# Side-chain choices in a minibinder against the negative regulator of allantoin and glyoxylate utilization operons

Target sequence: MNAMPSEAEPACGLAASGDRGRRGASAAPSGVMDRTFAVLRLLAENADGLPISAIADRLGIPLSASHRLLSELAGHGVVQQERGHGDYRLTMRLVTLAFTYLARSGVTDIAQPVLDRLAARSGELVRLAVMDGDGANRSLTWVARAQGAQSGLRYDPEMGQVAPLSCSASGWAWLSTLGDEEALALVERQGFGPPEEFGPRAPRTPKALIQALRQTRRRGYAVAIQTFTPWMSAIAAPVRAPDGTACATIGIAGPLMRLPEEKLHGLAPLMLEAAAEMTQASLGSPLLNRALHGARNAMGRPR

Starting minibinder, 77 residues: MRRYRLIQELRRGNSRRRHTFILDTDSKEPLTTESVIVEKEENSITIKVAGEQVKFDLGKIKAEDVEVKVELEQISQ

Predicted structure:
Amino acid sequence: MNAMPSEAEPACGLAASGDRGRRGASAAPSGVMDRTFAVLRLLAENADGLPISAIADRLGIPLSASHRLLSELAGHGVVQQERGHGDYRLTMRLVTLAFTYLARSGVTDIAQPVLDRLAARSGELVRLAVMDGDGANRSLTWVARAQGAQSGLRYDPEMGQVAPLSCSASGWAWLSTLGDEEALALVERQGFGPPEEFGPRAPRTPKALIQALRQTRRRGYAVAIQTFTPWMSAIAAPVRAPDGTACATIGIAGPLMRLPEEKLHGLAPLMLEAAAEMTQASLGSPLLNRALHGARNAMGRPR
Amino acid sequence: MRRYRLIQELRRGNSRRRHTFILDTDSKEPLTTESVIVEKEENSITIKVAGEQVKFDLGKIKAEDVEVKVELEQISQ
Repeated sequence: MNAMPSEAEPACGLAASGDRGRRGASAAPSGVMDRTFAVLRLLAENADGLPISAIADRLGIPLSASHRLLSELAGHGVVQQERGHGDYRLTMRLVTLAFTYLARSGVTDIAQPVLDRLAARSGELVRLAVMDGDGANRSLTWVARAQGAQSGLRYDPEMGQVAPLSCSASGWAWLSTLGDEEALALVERQGFGPPEEFGPRAPRTPKALIQALRQTRRRGYAVAIQTFTPWMSAIAAPVRAPDGTACATIGIAGPLMRLPEEKLHGLAPLMLEAAAEMTQASLGSPLLNRALHGARNAMGRPR
Repeated sequence: MRRYRLIQELRRGNSRRRHTFILDTDSKEPLTTESVIVEKEENSITIKVAGEQVKFDLGKIKAEDVEVKVELEQISQ
């Protein structure tokens, strides 16, 4: 693989050029699986569809290879092309798969009521993030939300976005349950958060990040102000298993004017109570428990 | 009561940030993108619409160096 595509700017704020994360400059995906997921991500970010020339150009994949890959994806029902050699777009196949998993994970039946209650009591946006992957490939993704804010301009982020570990309250909450070396390795792989110009208080060095994590450990929750975006503040706590491990977080976020630091600390008891409720609710659901408390490496192997 | 989605994008050099907000308002006239006011100060940008606002504190970044794009779309009632 000689080049990777420029990543569309997600809410996490990873750098668009001069990329120093896990990608080299403009490297294109080279393996069939790498190309497949690159196409799927690109089409997910462009729901109205794209012509094959745009797909090939944006991903740095030869046109003939792009055609073969898209034809295979269409054969599996994952993409479709508009009649007459038109644009390609995703079908609902991936969405159906994701909803089937979520419906059986307990997120909609068991986790969502906990989020709804916290949102009603706090009056702010509440989000659940869950860890996925293993080893150095672990990431944290916001998968569910409850909007508690009733008026004004209310933050309305899309779900499915990967949390920026270095500069989000959710990221700090999860990383705080890990040792410093492990947390730094995850952040180094993902890349440090937004460019300085869009997150003025975001940690930009390993030392600054470790300081934020240590404060998070002392409190039992993370407070992030103007770290991910310049107008936002957030508080988050890990959802812990009884043995103290966590692969999920619950958090509250909103505009800085409505959520100054003192108010975030005042919300901590409600949020910590909700995190404990989430733990208890998950104990009755094996799939939700696995989703919220993660891989079995530290706790044993599946049979 | 009408519900709108405010989409705003800040751009500087090769970096950009996109944010989405929901606005509910009793405004008698339908709002459009032209109803959104963007004000720049030395190191901040304020987005105003229908008596509500959000302020972007840019730290040391000068607002004159930041391109702001906004869209307002009605999504219900």

The target was the negative regulator of allantoin and glyoxylate utilization operons, and the site lay mostly in its loops. It took in the target stretch from G152 to D156, the region from Q226 to W231, and a patch around E197 and F198. Every structure and binding effect described here was computed, not measured.

In the starting design, binder strand 2 ran along the first of those stretches, with backbone hydrogen bonds from binder T20 to target D156 and from binder I22 to target R154. Side chains from binder strands 1, 2, 4 and 5 gathered around target L153, while binder H19, F21, V54 and F56 lay against target W231. Each mutant was made from the working design, meaning the best one up to that point, and compared with it.

## V54I

V54I was predicted to strengthen binding. The valine, on binder strand 5, had rested against target L153 and W231, and the isoleucine kept both partners. Elsewhere, binder R17 picked up target F228, and binder V49 lost touch with target L153.

Isoleucine keeps the beta branching that suits a strand and adds one carbon, so it probably filled the space between these nonpolar target residues more fully. V54I became part of the working design.

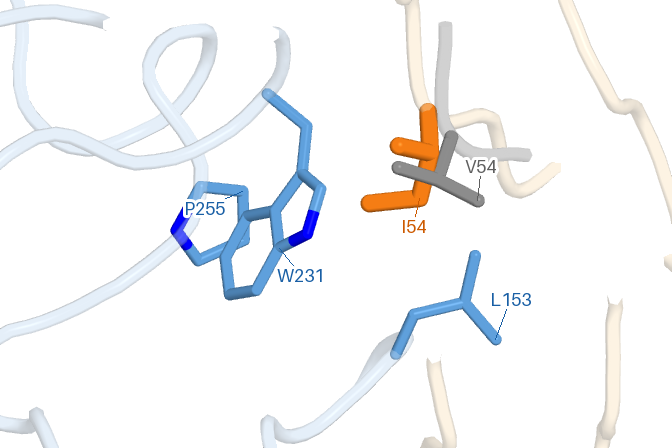
V54I beside target L153, W231 and P255, with the old side chain in gray, the new one in orange and target residues in blue. Only one of the repeated predictions is pictured each time, with dashes for its possible hydrogen bonds; the discussion ignores those that don't recur across predictions.

## F56V

Computed binding went down with F56V. Further along binder strand 5, the phenylalanine had covered both P230 and W231 of the target, whereas the valine reached only P230. Binder V49 regained its contact with target L153, but this did not make up the difference.

The likely cost was the lost packing against the tryptophan, which a broad aromatic ring could reach and a short side chain could not. F56 stayed.

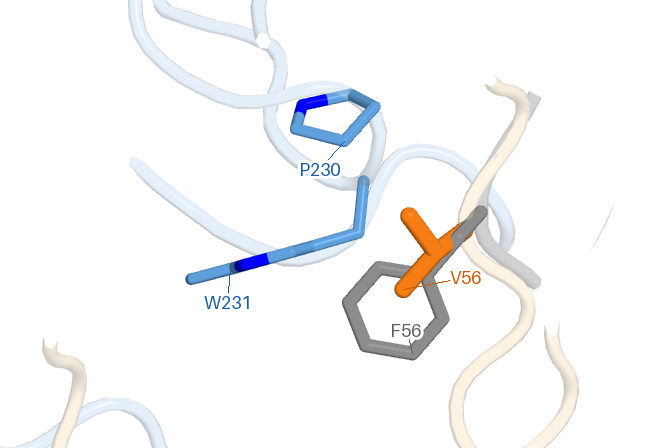
F56V shown with target P230 and W231.

## F21A

The F21A mutant was predicted to bind far worse. F21 sat on binder strand 2, between the residues that paired with the target backbone, and its ring touched target L153, R154, Y155 and W231. With alanine there, the binder could not be placed reliably on the target, so there were no new contacts to interpret.

The old contacts suggested that the ring tied two parts of the site together, something a methyl group would be too small to do as well. The mutation was dropped.

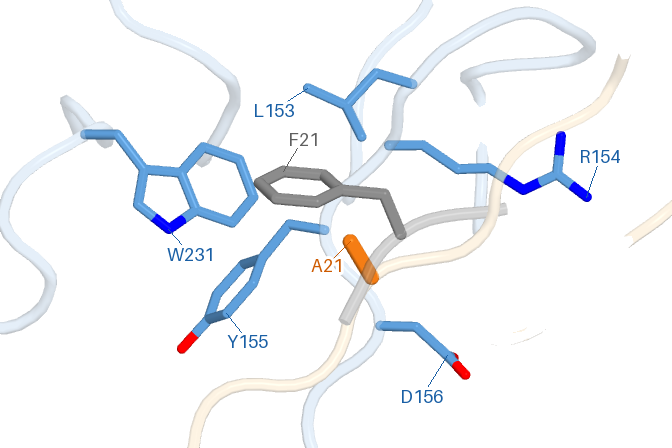
F21A among target L153, R154, Y155, D156 and W231.

## R17L

R17L was predicted to be harmless, with no real gain either. On binder strand 2, the arginine had leaned on target F198 and F228. Leucine kept F198 and exchanged F228 for target T229, while binder S15 met target P195 and binder V49 met target L153.

The arginine had been making packing contacts in this design, which may be why an uncharged side chain could stand in for it. The working design retained R17.

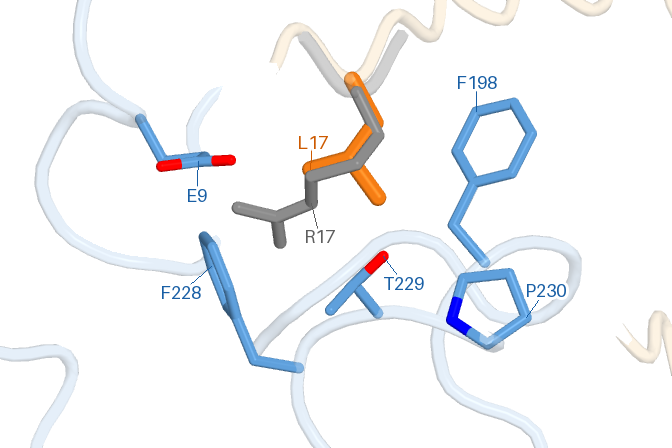
R17L with target E9, F198, F228, T229 and P230, the old binder overlaid on the new pose.

## Q53L

Predicted binding was weaker with Q53L. The glutamine on binder strand 5 had only grazed target L153 and M257, and the leucine settled against M257. Binder V49 also reached target L153, but binder F21 lost that same residue and binder R17 came away from target F228.

Leucine against methionine is a reasonable hydrophobic pairing, yet the losses elsewhere may have outweighed it. A new local contact has to be judged together with the rest of the interface. Q53 was kept.

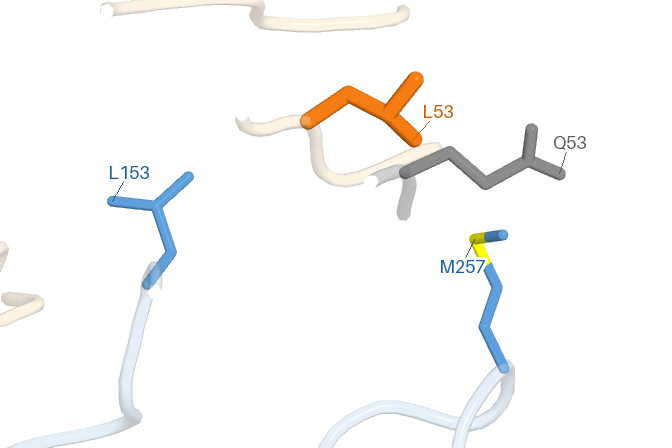
Q53L next to target L153 and M257.

## F21S

F21S was predicted to weaken binding. Where the ring on binder strand 2 had spanned target L153, R154, Y155 and W231, the serine touched only L153.

A small polar side chain presumably left much of this surface uncovered. The contacts did not explain why the penalty was milder than for alanine. F21 remained in place.

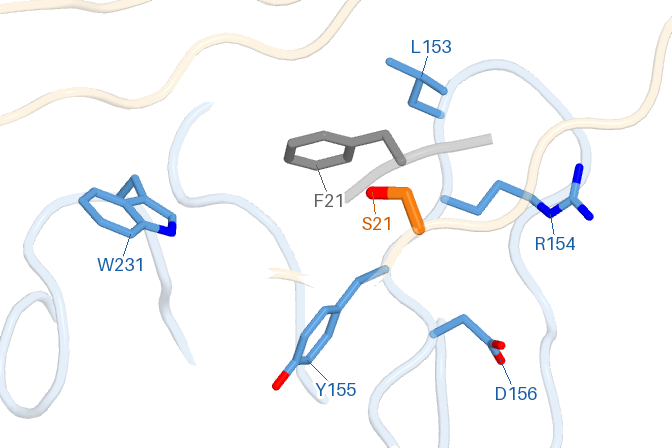
F21S with target L153, R154, Y155, D156 and W231.

## N14K

With N14K, computed binding went up. This position lay in a binder loop, and neither asparagine nor lysine made a lasting contact with the target, so the contacts offered no explanation.

An added positive charge might suit a loop whose neighbor, binder S15, sat by the acidic target residue E197, but that was only a possibility. N14K joined V54I in the working design.

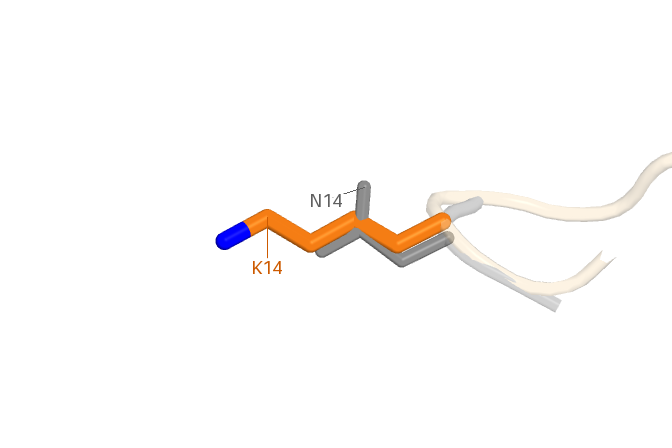
N14K with the old binder overlaid on the new pose and no target residue near enough to draw.

## L10F

L10F was predicted to be harmful. The leucine on binder strand 1 had lain against target F198, but the larger phenylalanine found no consistent partner. Binder H19, Q53 and L58 also lost their contacts with target T229, M257 and P230, respectively, although binder R18 gained a salt bridge to target E158.

No aromatic pairing with target F198 formed, and the scattered losses suggested that the ring disturbed the surrounding fit. The working design kept L10.

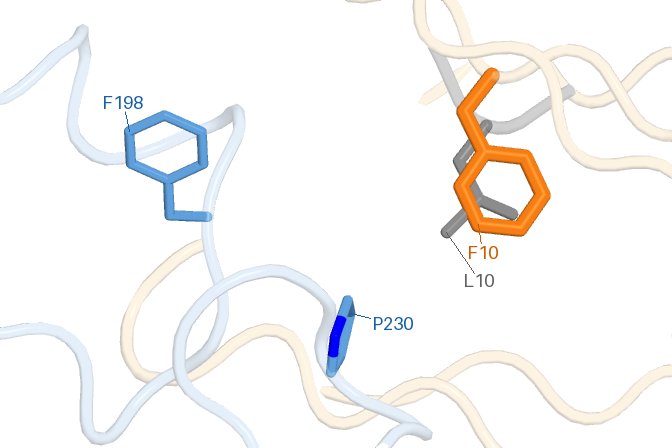
L10F shown with target F198 and P230.

## Q8V

The Q8V mutant was predicted to bind better. Neither the old nor the new side chain at this position on binder strand 1 touched the target consistently. Elsewhere, binder R5 formed a salt bridge with target D156, and binder L58 lost contact with target P230.

Valine favors strand conformations, so it may have steadied strand 1 and helped position R5. Any such effect would have been indirect. Q8V was carried forward with V54I and N14K.

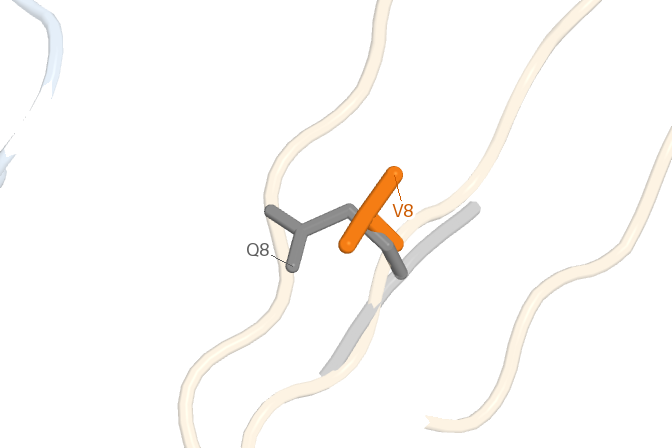
Q8V on the binder, with no target residue close enough to show.

## F21E

F21E sent computed binding down. The glutamate on binder strand 2 still touched target L153, R154 and Y155, and it added hydrogen bonds to the backbone of R154 and Y155 and a salt bridge to target R258. It did not keep the ring's contact with target W231.

The binder also shifted. Its L10 met target W231, and its R12 and S15 met target F198. Meanwhile binder L6 left target L153, binder S15 left target E196, and binder R17 lost a hydrogen bond to the target E197 backbone. The new polar bonds probably could not repay the loss of the ring and the cost of taking a charge out of water. F21E was set aside.

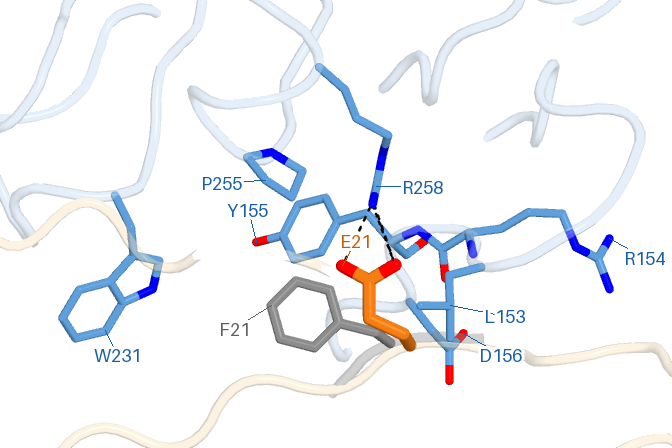
F21E among target L153, R154, Y155, D156, W231, P255 and R258.

## I22Y

I22Y left predicted binding about the same. On binder strand 2, both residues made the backbone hydrogen bond to target R154. Isoleucine had packed against target R154 and D156, and tyrosine did so only against D156. That aspartate lost its salt bridge with binder R5, along with its packing and backbone hydrogen bond with binder T20.

The surviving backbone bond at position 22 may account for some of the tolerance, though it was unclear why the other losses cost so little. I22 was retained.

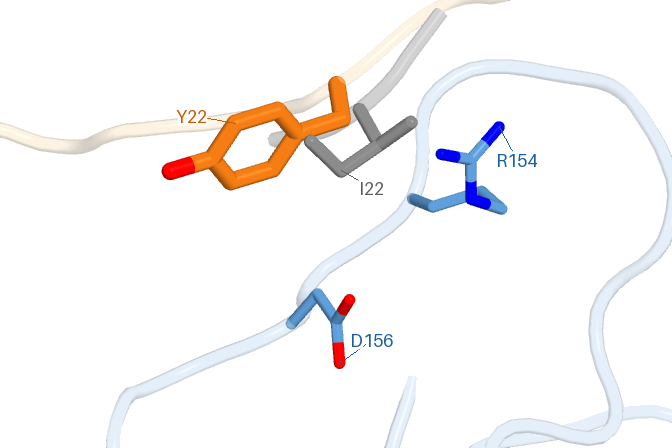
I22Y beside target R154 and D156.

## F21I

Predicted binding was much weaker with F21I. Isoleucine on binder strand 2 held on to target L153 and W231 but gave up the ring's contacts with target R154 and Y155, and the binder moved. Binder H19 traded target T229 for P230, and binder D24 gained a backbone hydrogen bond with target G152. The salt bridge from binder R5 to target D156 disappeared, as did the contact of binder L6 with target L153.

Hydrophobicity alone was apparently not enough, since isoleucine fared worse than serine or glutamate had in their own comparisons. The flat shape and reach of phenylalanine probably mattered, and it stayed.

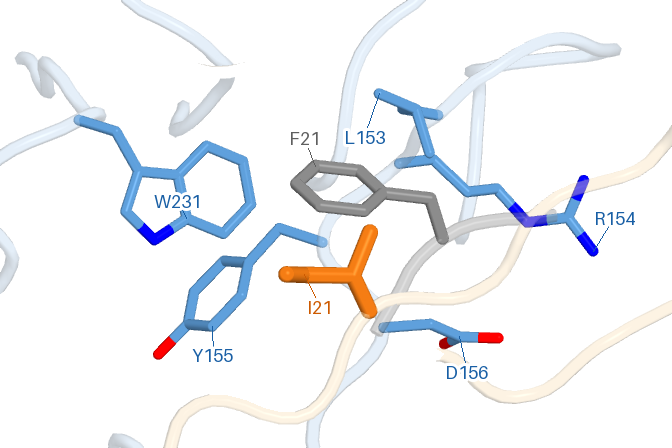
F21I with target L153, R154, Y155, D156 and W231.

## F21A with Q8V, N14K and V54I present

On the updated working design, F21A was again predicted to be very harmful. This time the complex could be interpreted, and it showed the alanine touching target L153 and W231 without reaching R154 or Y155. Binder H19 lost its contact with target T229 and its hydrogen bond to target W231, and binder L6 came off target L153.

As with isoleucine, a backbone hydrogen bond appeared between binder D24 and target G152. Neither that bond nor the mutations adopted since the earlier attempt compensated for the missing ring, and F21 was kept.

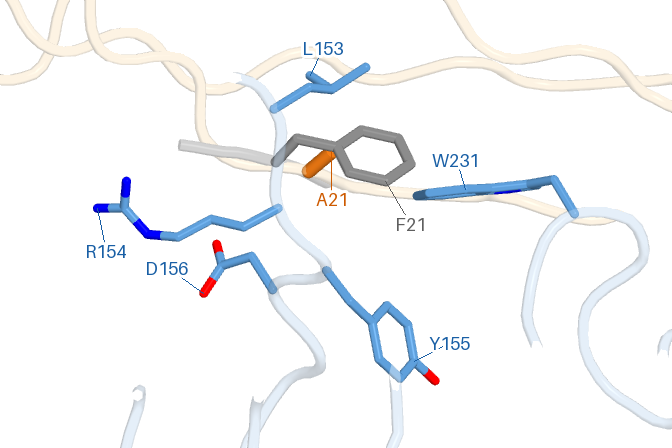
F21A shown against target L153, R154, Y155, D156 and W231.

## L6I

Computed binding was essentially unchanged by L6I. Leucine on binder strand 1 had packed against target L153, while isoleucine only brushed it. At the same time, binder V49 came into contact with L153.

Several binder side chains shared this target leucine, so a looser fit from one may have been offset by another. The working design stayed with L6.

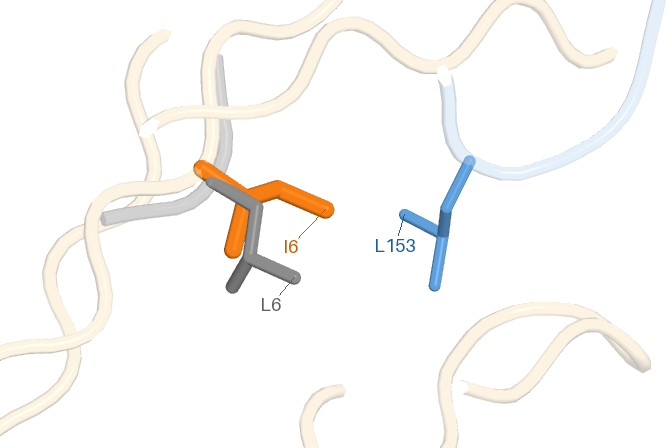
L6I next to target L153.

## I54W

I54W was predicted to weaken binding greatly. In the working design, the isoleucine on binder strand 5 lay against target L153, W231 and P255. Tryptophan kept only P255 of these and met target Y155 and M232 instead, with the binder in a shifted position. Binder R5, S15 and R17 lost the salt bridge to target D156 and the packing against target E196 and E197, respectively, while binder R18 gained a salt bridge to target E158.

Taken with V54I, this suggested a space of limited size, which isoleucine filled better than valine and tryptophan overfilled. I54 was retained.

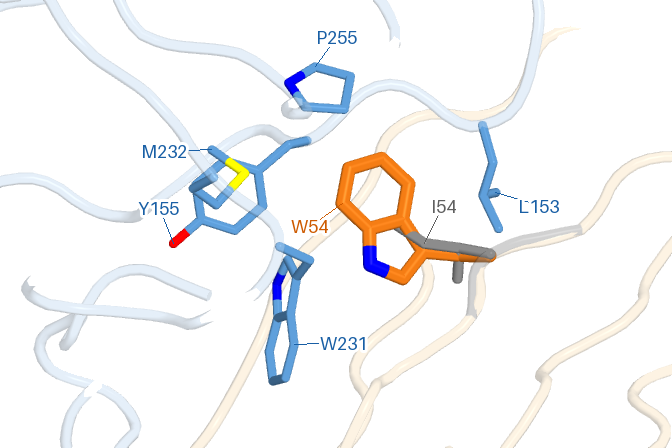
I54W with target L153, Y155, W231, M232 and P255, the old binder overlaid on the new pose.

## The design with Q8V, N14K and V54I

The best design of the series combined Q8V, N14K and V54I, and it was predicted to bind far better than the start. Its interface was modelled with confidence.

Final sequence: MRRYRLIVELRRGKSRRRHTFILDTDSKEPLTTESVIVEKEENSITIKVAGEQIKFDLGKIKAEDVEVKVELEQISQ

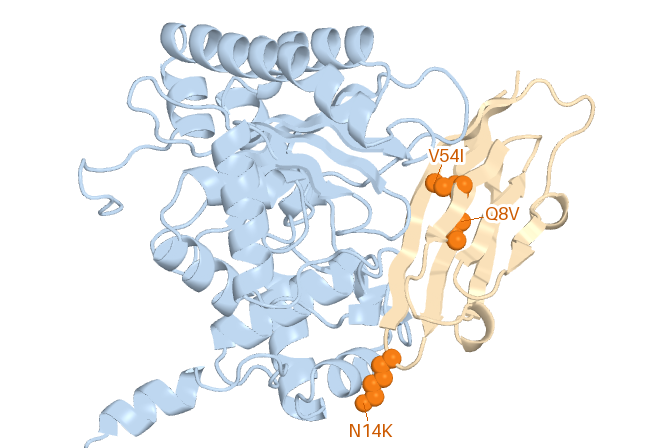
The whole final complex, with the target in pale blue, the binder in pale orange and the side chains that differ from the start as orange spheres.

## What this target wants from a binder

The predictions favored a binder strand paired through the backbone of T20 and I22 with target D156 and R154, next to a hydrophobic cluster around target L153 and W231. Within that cluster they preferred phenylalanine at binder position 21 over every replacement tried, the medium-sized isoleucine at 54, and an aromatic ring over valine at 56. Around it, the best model had salt bridges from binder R5 to target D156 and from binder D24 to target R154, and a hydrogen bond from binder H19 to target W231.

Away from direct contact, valine at binder position 8 and lysine at 14 were predicted to help, while positions 6, 17 and 22 each tolerated the one substitution tried. The predictions argued against removing the rings at binder positions 21 and 56, placing bulky aromatics at 10 or 54, and putting leucine at 53. Every mutation that took the changed side chain off target W231 lowered computed binding, even when it made new contacts in exchange.